Reading an antibody interface on a DUF5678 domain-containing protein

The binder covers a mostly helical surface of a DUF5678 domain-containing protein from Oscillatoriales, where hydrophobic side chains lie among charged ones.

The target sequence is: MSYNTPEDFINAADQELMRQDWKAAWKVATEGLQHFPDHAELQKYAYILAPPKVTSVNRGGHPEIRANREWLQKHRAEYRGRWVGIKNGDLLAVGNSHDEIIAQVGSVKNTGILVTKVY

The starting antibody Fv is: VH: EVQLVQSGAEVKKPGESLKISCKGSGYTSIYTLFGWVRQMPGKGLEWMGIILPIFSFIRYSPSFQGQVTISADKSITTAYLQWSSLKASDTAMYYCARMELTFYGLLTALWGQGTLVTVSS VL: DIVMTQTPLSSPVTLGQPASISCRSSQSLVTIGGTNKLSWLQQRPGQPPRLLIYEASNRASGVPDRFSGSGAGTDFTLKISRVEAEDVGVYYCMQSYSTPRTFGGGTKVEIK

Modelled complex:
Amino acid sequence: MSYNTPEDFINAADQELMRQDWKAAWKVATEGLQHFPDHAELQKYAYILAPPKVTSVNRGGHPEIRANREWLQKHRAEYRGRWVGIKNGDLLAVGNSHDEIIAQVGSVKNTGILVTKVY
Amino acid sequence: EVQLVQSGAEVKKPGESLKISCKGSGYTSIYTLFGWVRQMPGKGLEWMGIILPIFSFIRYSPSFQGQVTISADKSITTAYLQWSSLKASDTAMYYCARMELTFYGLLTALWGQGTLVTVSS
Amino acid sequence: DIVMTQTPLSSPVTLGQPASISCRSSQSLVTIGGTNKLSWLQQRPGQPPRLLIYEASNRASGVPDRFSGSGAGTDFTLKISRVEAEDVGVYYCMQSYSTPRTFGGGTKVEIK
């Protein structure tokens, strides 16, 4: 298959997303930007999929992800119904929507910040 | 410790419409995937389709394409499965699944309790 | 569609003895990045499925270490080192390499 259009790159990235292979999806999107640098959707994919900043990571069992999960388990009743931004088990923001959290913490790309509603 | 809660059992007649829900608790992200799985009485598991809500796209298994609709609400906390016209062959248990597989490994893997749908005349 | 073939269909096991379940896919499940997109699920009687193993060999949170997964490409194995009464149920392999995702036919583990 030839990658001749921005849509060809988006379709290939979508295939990797369905596989949950975020790195492969990001590589396809960034390759697409080399050919179509001004394409808005490719820019969006490359931005959203950019790998988190990594200091020391093994696949599975990552301490930051585990710490966030433990925070949610511990504090569910206290924050039920609200949105939170958490990083490495530390609460950074509380609000009533995803957008309110983003306004408080900025872009979550490459930050390790988990933004979620607490149920 | 229920993390995905599905709507209750349904008894329907052929030709009726139905929409069942799967409400997640906790958190959502670009890594969040919902899926629907059918289990016919005494049979194995079959994927019906998946949705990645943040990316706004859905993929159906071929035998379910055009037969059901998978959707999620705007907050991406609830997934839905719906039929416009039920058939007796739709009698089954329907499970939802929510998975968040990240760069750092598996964050969550949750299954709903199941929704029994019975379609009979 | 990727066909997933499980053997055996039934595995009666004496308590405390090992069990081994095989899963073969009709095509390779390995990504360019080297990840095998194969999962193992357990369904206890009357319960929803539960994830045991993801990406061929990684145990999901809360899964006992008596469960282990191995294999690559097209051939995968789930092992239970010492079967306990709570391990009774049906085990499924599942591929997430290609759309549609597909399950194996299931393997019933029971105590004899």
């Amino acid at each position: 298959m030839s990658y001749n259009t921005p849509e060809d790159f988006i379709n290939a990235a979508d295939q990797e997303l369905m596989r949950q292979d975020w790195k492969a999806a990001w590589k396809v999107a960034t390759e697409g930007l080399q050919h179509f640098p001004d394409h808005a959707e490719l820019q969006k994919y490359a931005y959203i999929l950019a790998p988190p900043k990594v200091t020391s990571v093994n696949r599975g069992g990552h301490p930051e992800i585990r710490a966030n999960r433990e925070w949610l388990q511990k504090h569910r009743a206290e924050y039920r119904g609200r949105w939170v931004g958490i990083k490495n088990g530390d609460l950074l923001a509380v609000g009533n929507s995803h957008d309110e959290i983003i306004a408080q913490v900025g872009s979550v790309k490459n930050t390790g910040i988990l933004v979620t509603k607490v149920y | 410790e229920v993390q995905l809660v599905q709507s209750g059992a349904e008894v329907k007649k052929p030709g009726e419409s139905l929409k069942i829900s799967c409400k997640g608790s906790g958190y959502t992200s670009i890594y969040t995937l919902f899926g629907w799985v059918r289990q016919m009485p005494g049979k194995g598991l079959e994927w019906m389709g998946i949705i990645l809500p943040i990316f706004s796209f859905i993929r159906y298994s071929p035998s379910f394409q055009g037969q059901v609709t998978i959707s999620a609400d705007k907050s991406i906390t609830t997934a839905y499965l719906q039929w416009s016209s039920l058939k007796a062959s739709d009698t089954a248990m329907y499970y939802c699944a929510r998975m968040e597989l990240t760069f750092y490994g598996l964050l969550t893997a949750l299954w709903g309790q199941g929704t029994l749908v019975t379609v009979s005349s | 569609d990727i066909v997933m073939t499980q053997t055996p269909l039934s595995s009666p096991v004496t308590l405390g003895q090992p069990a081994s379940i095989s899963c073969r896919s009709s095509q390779s499940l390995v990504t360019i990045g080297g990840t095998n997109k194969l999962s193992w699920l357990q369904q206890r009687p009357g319960q929803p499925p539960r994830l045991l193993i993801y990406e061929a060999s990684n145990r999901a949170s809360g899964v006992p270490d008596r469960f282990s997964g191995s294999g690559a490409g097209t051939d995968f194995t789930l092992k239970i080192s010492r079967v306990e009464a709570e391990d009774v149920g049906v085990y499924y392999c599942m591929q997430s390499y290609s759309t549609p995702r597909t399950f194996g036919g299931g393997t019933k583990v029971e105590i004899k």

All structures and binding effects here are computed, and none is measured. Binder residues carry HC or LC for the heavy or light chain, unmarked residues belong to the target, and numbering is sequential along each chain. Each step alters the template, the best design so far.

Does HC Tyr31Val strengthen binding? No, predicted binding stays about the same. Either side chain at this CDR-H1 position rests against Trp22, so the ring seems dispensable. The binder shifts and picks up contacts with Lys44, but the template is unchanged.

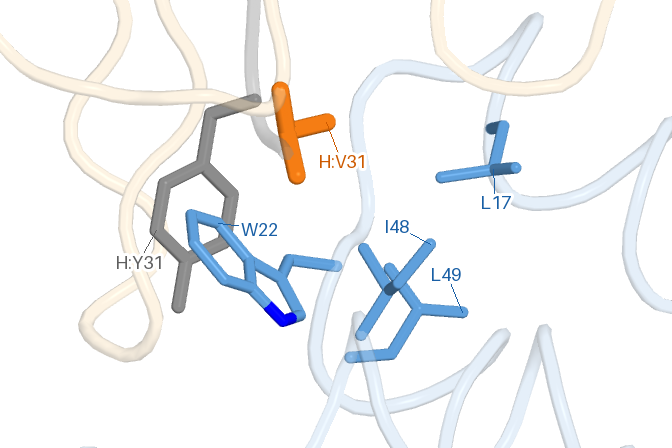
HC Tyr31Val is shown near Trp22 and Leu49, with the old side chain gray, the new one orange and target residues blue. The close-ups each come from a single predicted structure, whose polar contacts are dashed; the text goes by what most predictions agree on, which may be fewer bonds.

Does the HC Phe57Leu variant gain or lose affinity? It gains a great deal of predicted affinity and becomes the template. In CDR-H2, leucine meets Asp14, Leu17 and Met18, just as phenylalanine does. The contacts alone do not explain the gain, though a smaller side chain may let the binder settle better.

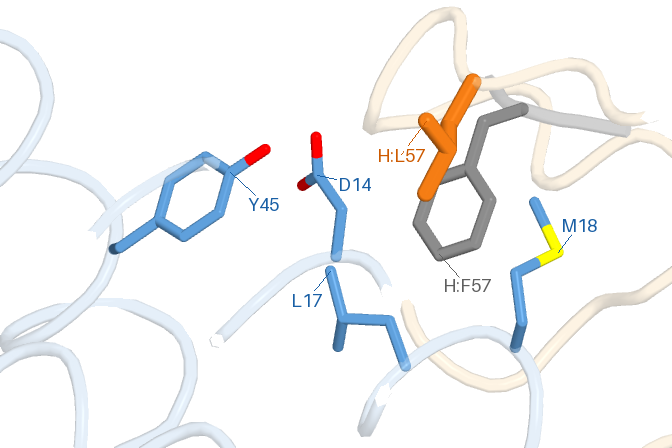
HC Phe57Leu is shown with Asp14, Leu17, Met18 and Tyr45.

Should HC Thr28Tyr with HC Leu52Trp be avoided? Yes, modelled binding drops sharply. HC position 28 has no lasting contact either way. In CDR-H2, HC Leu52 lies against Leu17, Met18 and Trp22, and tryptophan loses Met18. Its bulk may be the trouble, although neither substitution is tested alone.

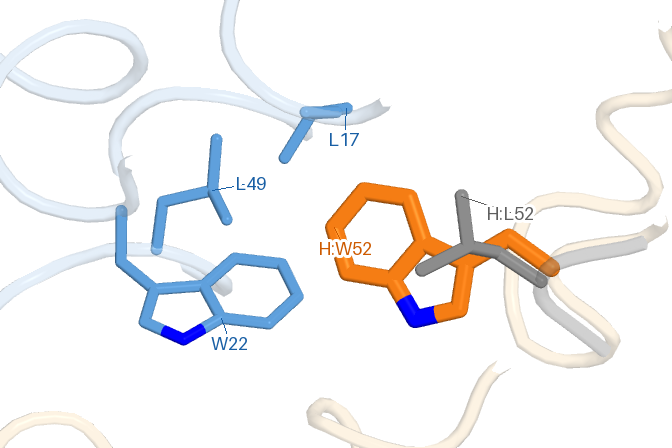
HC Leu52Trp is shown with Leu17, Trp22 and Leu49.

Should you worry about HC Tyr31Ile with HC Phe103Tyr? No, the pair is predicted to leave binding much as it is, and the template stays. HC Ile31 keeps Trp22 and adds Leu49. In CDR-H3, HC Tyr103 keeps Lys23 and Pro51 but trades Trp22 for Pro52. Losses elsewhere, including the backbone hydrogen bond from HC Leu101 to Trp22, may offset the additions.

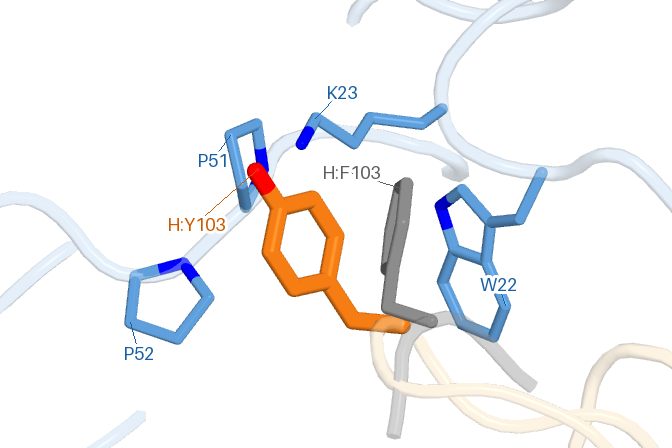
HC Phe103Tyr is shown with Trp22, Lys23, Pro51 and Pro52.

Is LC Ser96Val worth making for tighter binding? Probably not, as computed binding looks unchanged. Serine and valine both only graze Arg19 from CDR-L3, and the template keeps serine.

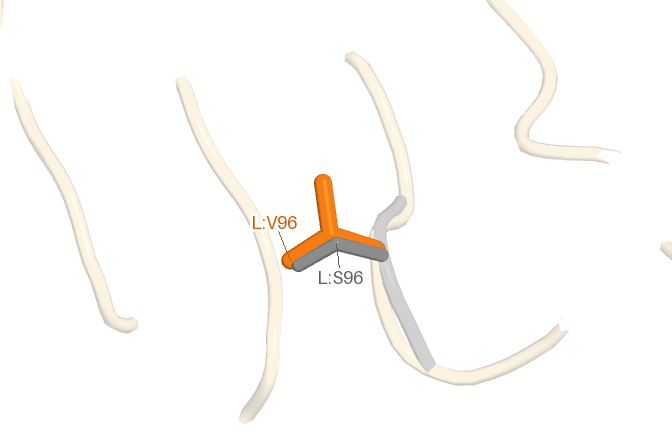
LC Ser96Val is shown with no target residue close enough to draw.

Is complex formation favoured or disfavoured by HC Ser29Asn with HC Leu52Lys? It is strongly disfavoured in the model. HC Asn29 gains a contact with Gln104, while HC Lys52 keeps Leu17 and Met18 but loses Trp22. Placing a charge among these hydrophobic residues is a plausible cost.

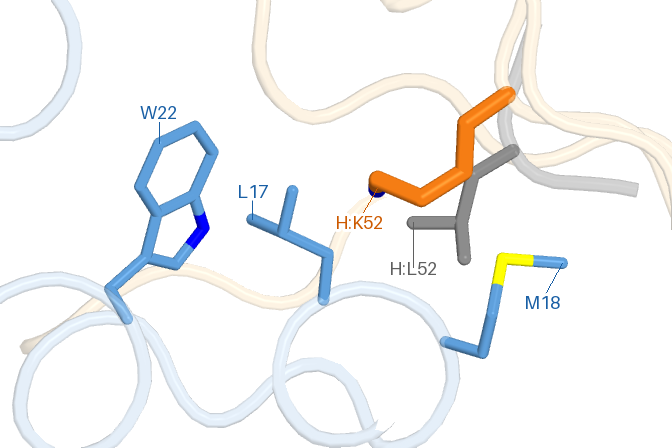
HC Leu52Lys is shown with Leu17, Met18 and Trp22.

Does LC Ser96Ala with LC Tyr97Trp strengthen binding? No, it is expected to stay about the same, and neither is kept. Alanine only brushes Met18 and Arg19. Tryptophan, like tyrosine, leans on Arg19 and makes a backbone hydrogen bond to it, so the larger ring finds no new partner.

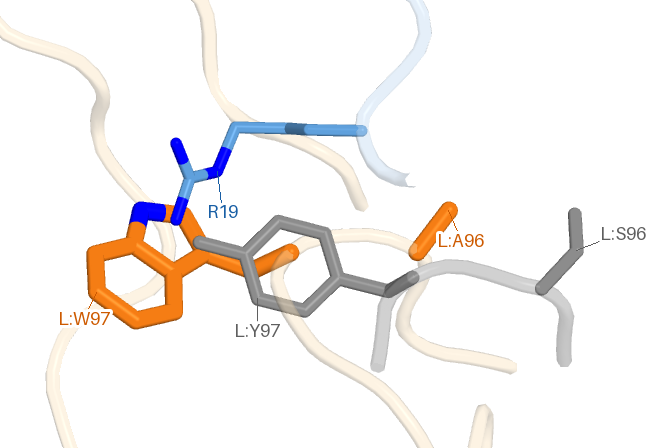
LC Ser96Ala and LC Tyr97Trp are shown with Arg19.

Does LC Tyr97Phe gain or lose affinity? Neither, by prediction, so tyrosine stays. Both the packing and the backbone hydrogen bond with Arg19 survive, suggesting that the hydroxyl contributes little.

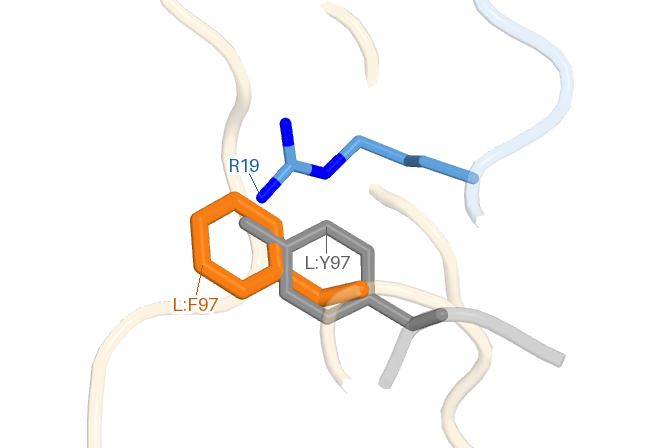
LC Tyr97Phe is shown with Arg19.

Should HC Leu57Lys with LC Ser96Val be avoided? No, the pair boosts predicted binding, and both enter the template. Lysine gives up Leu17 and Met18 to form salt bridges with Asp14 and Glu41. LC Val96 now sits against Arg19 and Gln20, and HC Leu33 moves from Gln20 to Met18. Since the valine alone is neutral, the gain probably depends on lysine matching the two acidic residues.

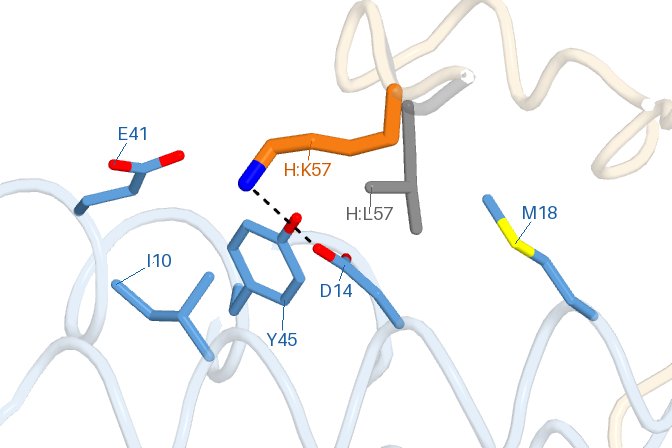
HC Leu57Lys is shown with Asp14, Met18, Glu41 and Tyr45.

Should you worry about HC Gly26His with HC Lys57His? Yes, binding is predicted to worsen. HC position 26 makes no lasting contact before or after. HC His57 hydrogen-bonds to Asp14 and Tyr45, but both salt bridges disappear. A mostly uncharged histidine probably suits this acidic patch less well, though replacing glycine could also matter.

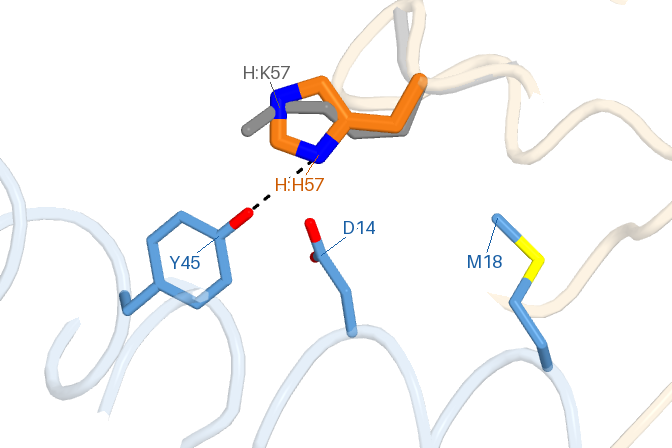
HC Lys57His is shown with Asp14, Met18 and Tyr45.

Is HC Leu33Val with HC Phe103Val worth making for tighter binding? No, it is expected to bind far worse. The shorter HC Val33 no longer reaches Met18. HC Phe103 nestles among Trp22, Lys23, Trp26 and Pro51, with a hydrogen bond between its backbone and that of Lys23, whereas valine merely skims Pro52. Lost hydrophobic packing at either site could be responsible.

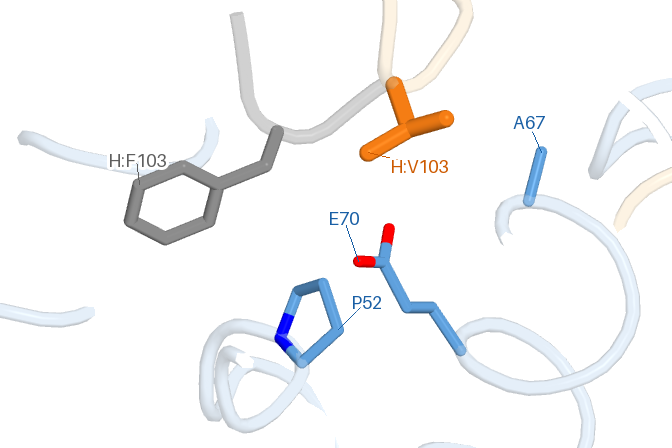
HC Phe103Val is shown with Pro52, Ala67 and Glu70.

Is complex formation favoured or disfavoured by LC Thr99Leu with LC Arg101Ile? It is computed to be disfavoured. In CDR-L3, LC position 99 touches Met18 either way. LC Arg101 hydrogen-bonds to Gln20 and the backbone of Met18, which an isoleucine side chain cannot do. That loss is the likelier cause, and HC Leu33 and LC Val96 lose contacts too.

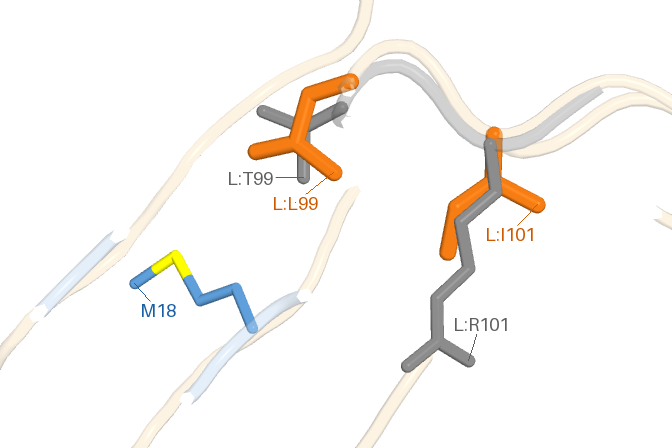
LC Thr99Leu and LC Arg101Ile are shown with Met18.

Does HC Tyr31Val with HC Thr102Tyr strengthen binding? Yes, modelled binding improves, and both join the template. Valine keeps Trp22 but lets go of Ile48 and Leu49, while HC Tyr102 in CDR-H3 only grazes Trp22, as threonine does. These contacts do not explain the gain. The valine's earlier neutral result points toward the tyrosine, but it comes from a different template.

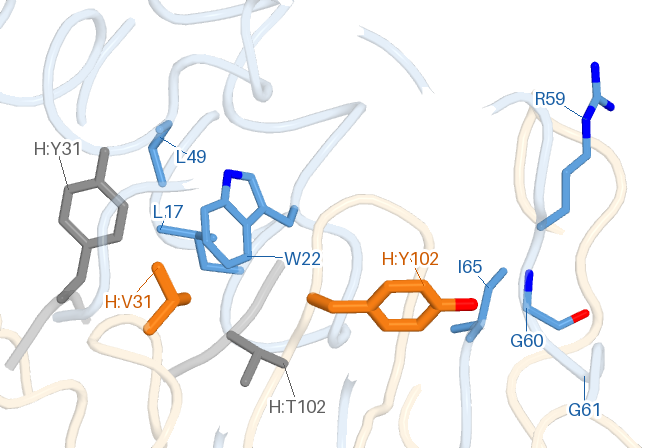
HC Tyr31Val and HC Thr102Tyr are shown with target residues including Trp22, Leu49, Arg59 and Ile65.

Does HC Thr28Phe with LC Tyr97Glu gain or lose affinity? Neither, as predicted affinity is about the same, and the template stays. HC Phe28 loses a faint contact with Arg76. LC Glu97 keeps the backbone hydrogen bond to Arg19 and replaces ring packing with a salt bridge, apparently an even trade.

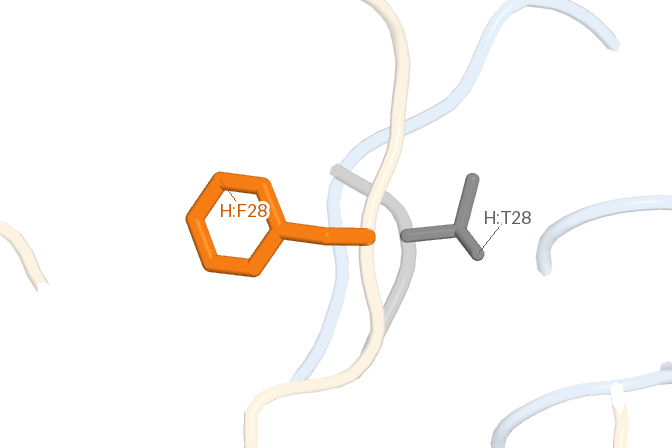
HC Thr28Phe is shown with no target residue close enough to draw.

Should HC Phe103Tyr with HC Thr108Arg be avoided? Not necessarily, since the pair is neutral in the model, though it is not kept. Tyrosine preserves the phenylalanine's contacts except Trp26. HC Arg108, also in CDR-H3, exchanges a light touch on Arg69 for a salt bridge with Glu78, so a new charge pair does not guarantee a net gain.

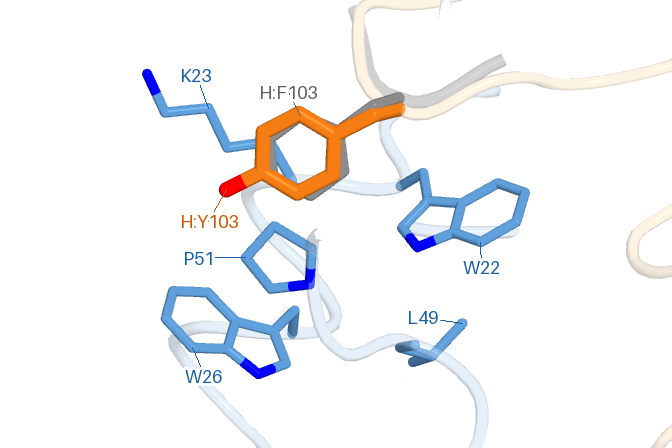
HC Phe103Tyr is shown with Trp22, Lys23, Trp26 and Pro51.

Should you worry about HC Leu52Trp with HC Phe103Asn? Yes, predicted binding is far worse. In the template, HC Leu52 touches Leu17 and HC Phe103 lies against Trp22 and Trp26. The variant cannot be placed reliably on the target, so crowding and lost aromatic packing are only possible explanations.

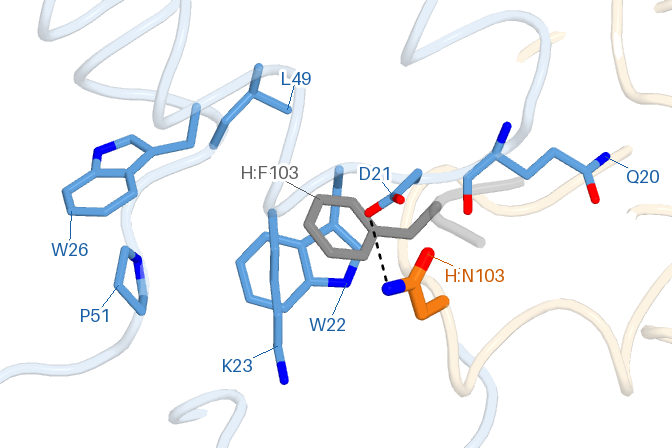
HC Phe103Asn is shown with Trp22, Lys23, Trp26 and Pro51.

The best design overall carries HC Tyr31Val, HC Phe57Lys, HC Thr102Tyr and LC Ser96Val. It is predicted to bind far better than the start, with a confidently modelled interface.

Its sequence is: VH: EVQLVQSGAEVKKPGESLKISCKGSGYTSIVTLFGWVRQMPGKGLEWMGIILPIFSKIRYSPSFQGQVTISADKSITTAYLQWSSLKASDTAMYYCARMELYFYGLLTALWGQGTLVTVSS VL: DIVMTQTPLSSPVTLGQPASISCRSSQSLVTIGGTNKLSWLQQRPGQPPRLLIYEASNRASGVPDRFSGSGAGTDFTLKISRVEAEDVGVYYCMQVYSTPRTFGGGTKVEIK

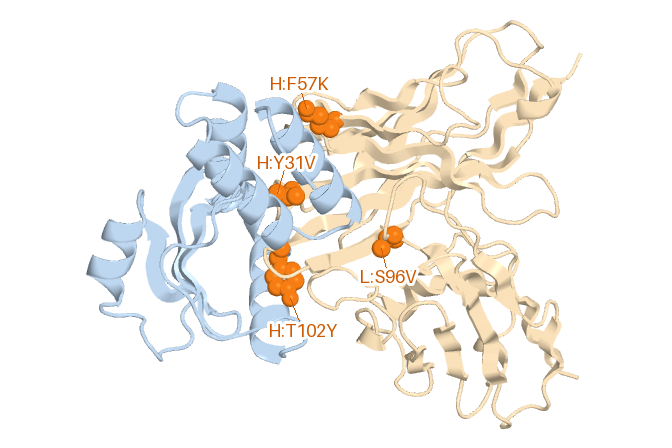
The whole final complex is shown with the target pale blue, the binder pale orange and side chains that differ from the start as orange spheres.

What does this target want from a binder? The predictions favour a hydrophobic centre, with leucines at HC 33 and HC 52 against Met18 and Leu17, HC Phe55 against Ile48 and Leu49, and an aromatic ring at HC 103 beside Lys23 and Pro51. Around it they favour positive side chains, with HC Lys57 bridging Asp14 and Glu41, HC Arg59 pairing with Asp14, and LC Arg101 hydrogen-bonding to Met18 and Gln20. They also favour valine at HC 31 together with tyrosine at HC 102, while LC 97 accepts several rings or glutamate, each keeping the backbone bond to Arg19.

The warnings all come from paired substitutions and are less certain. The predictions argue against tryptophan or lysine at HC 52, a shorter side chain at HC 33, a small one at HC 103, and giving up HC Lys57 or LC Arg101.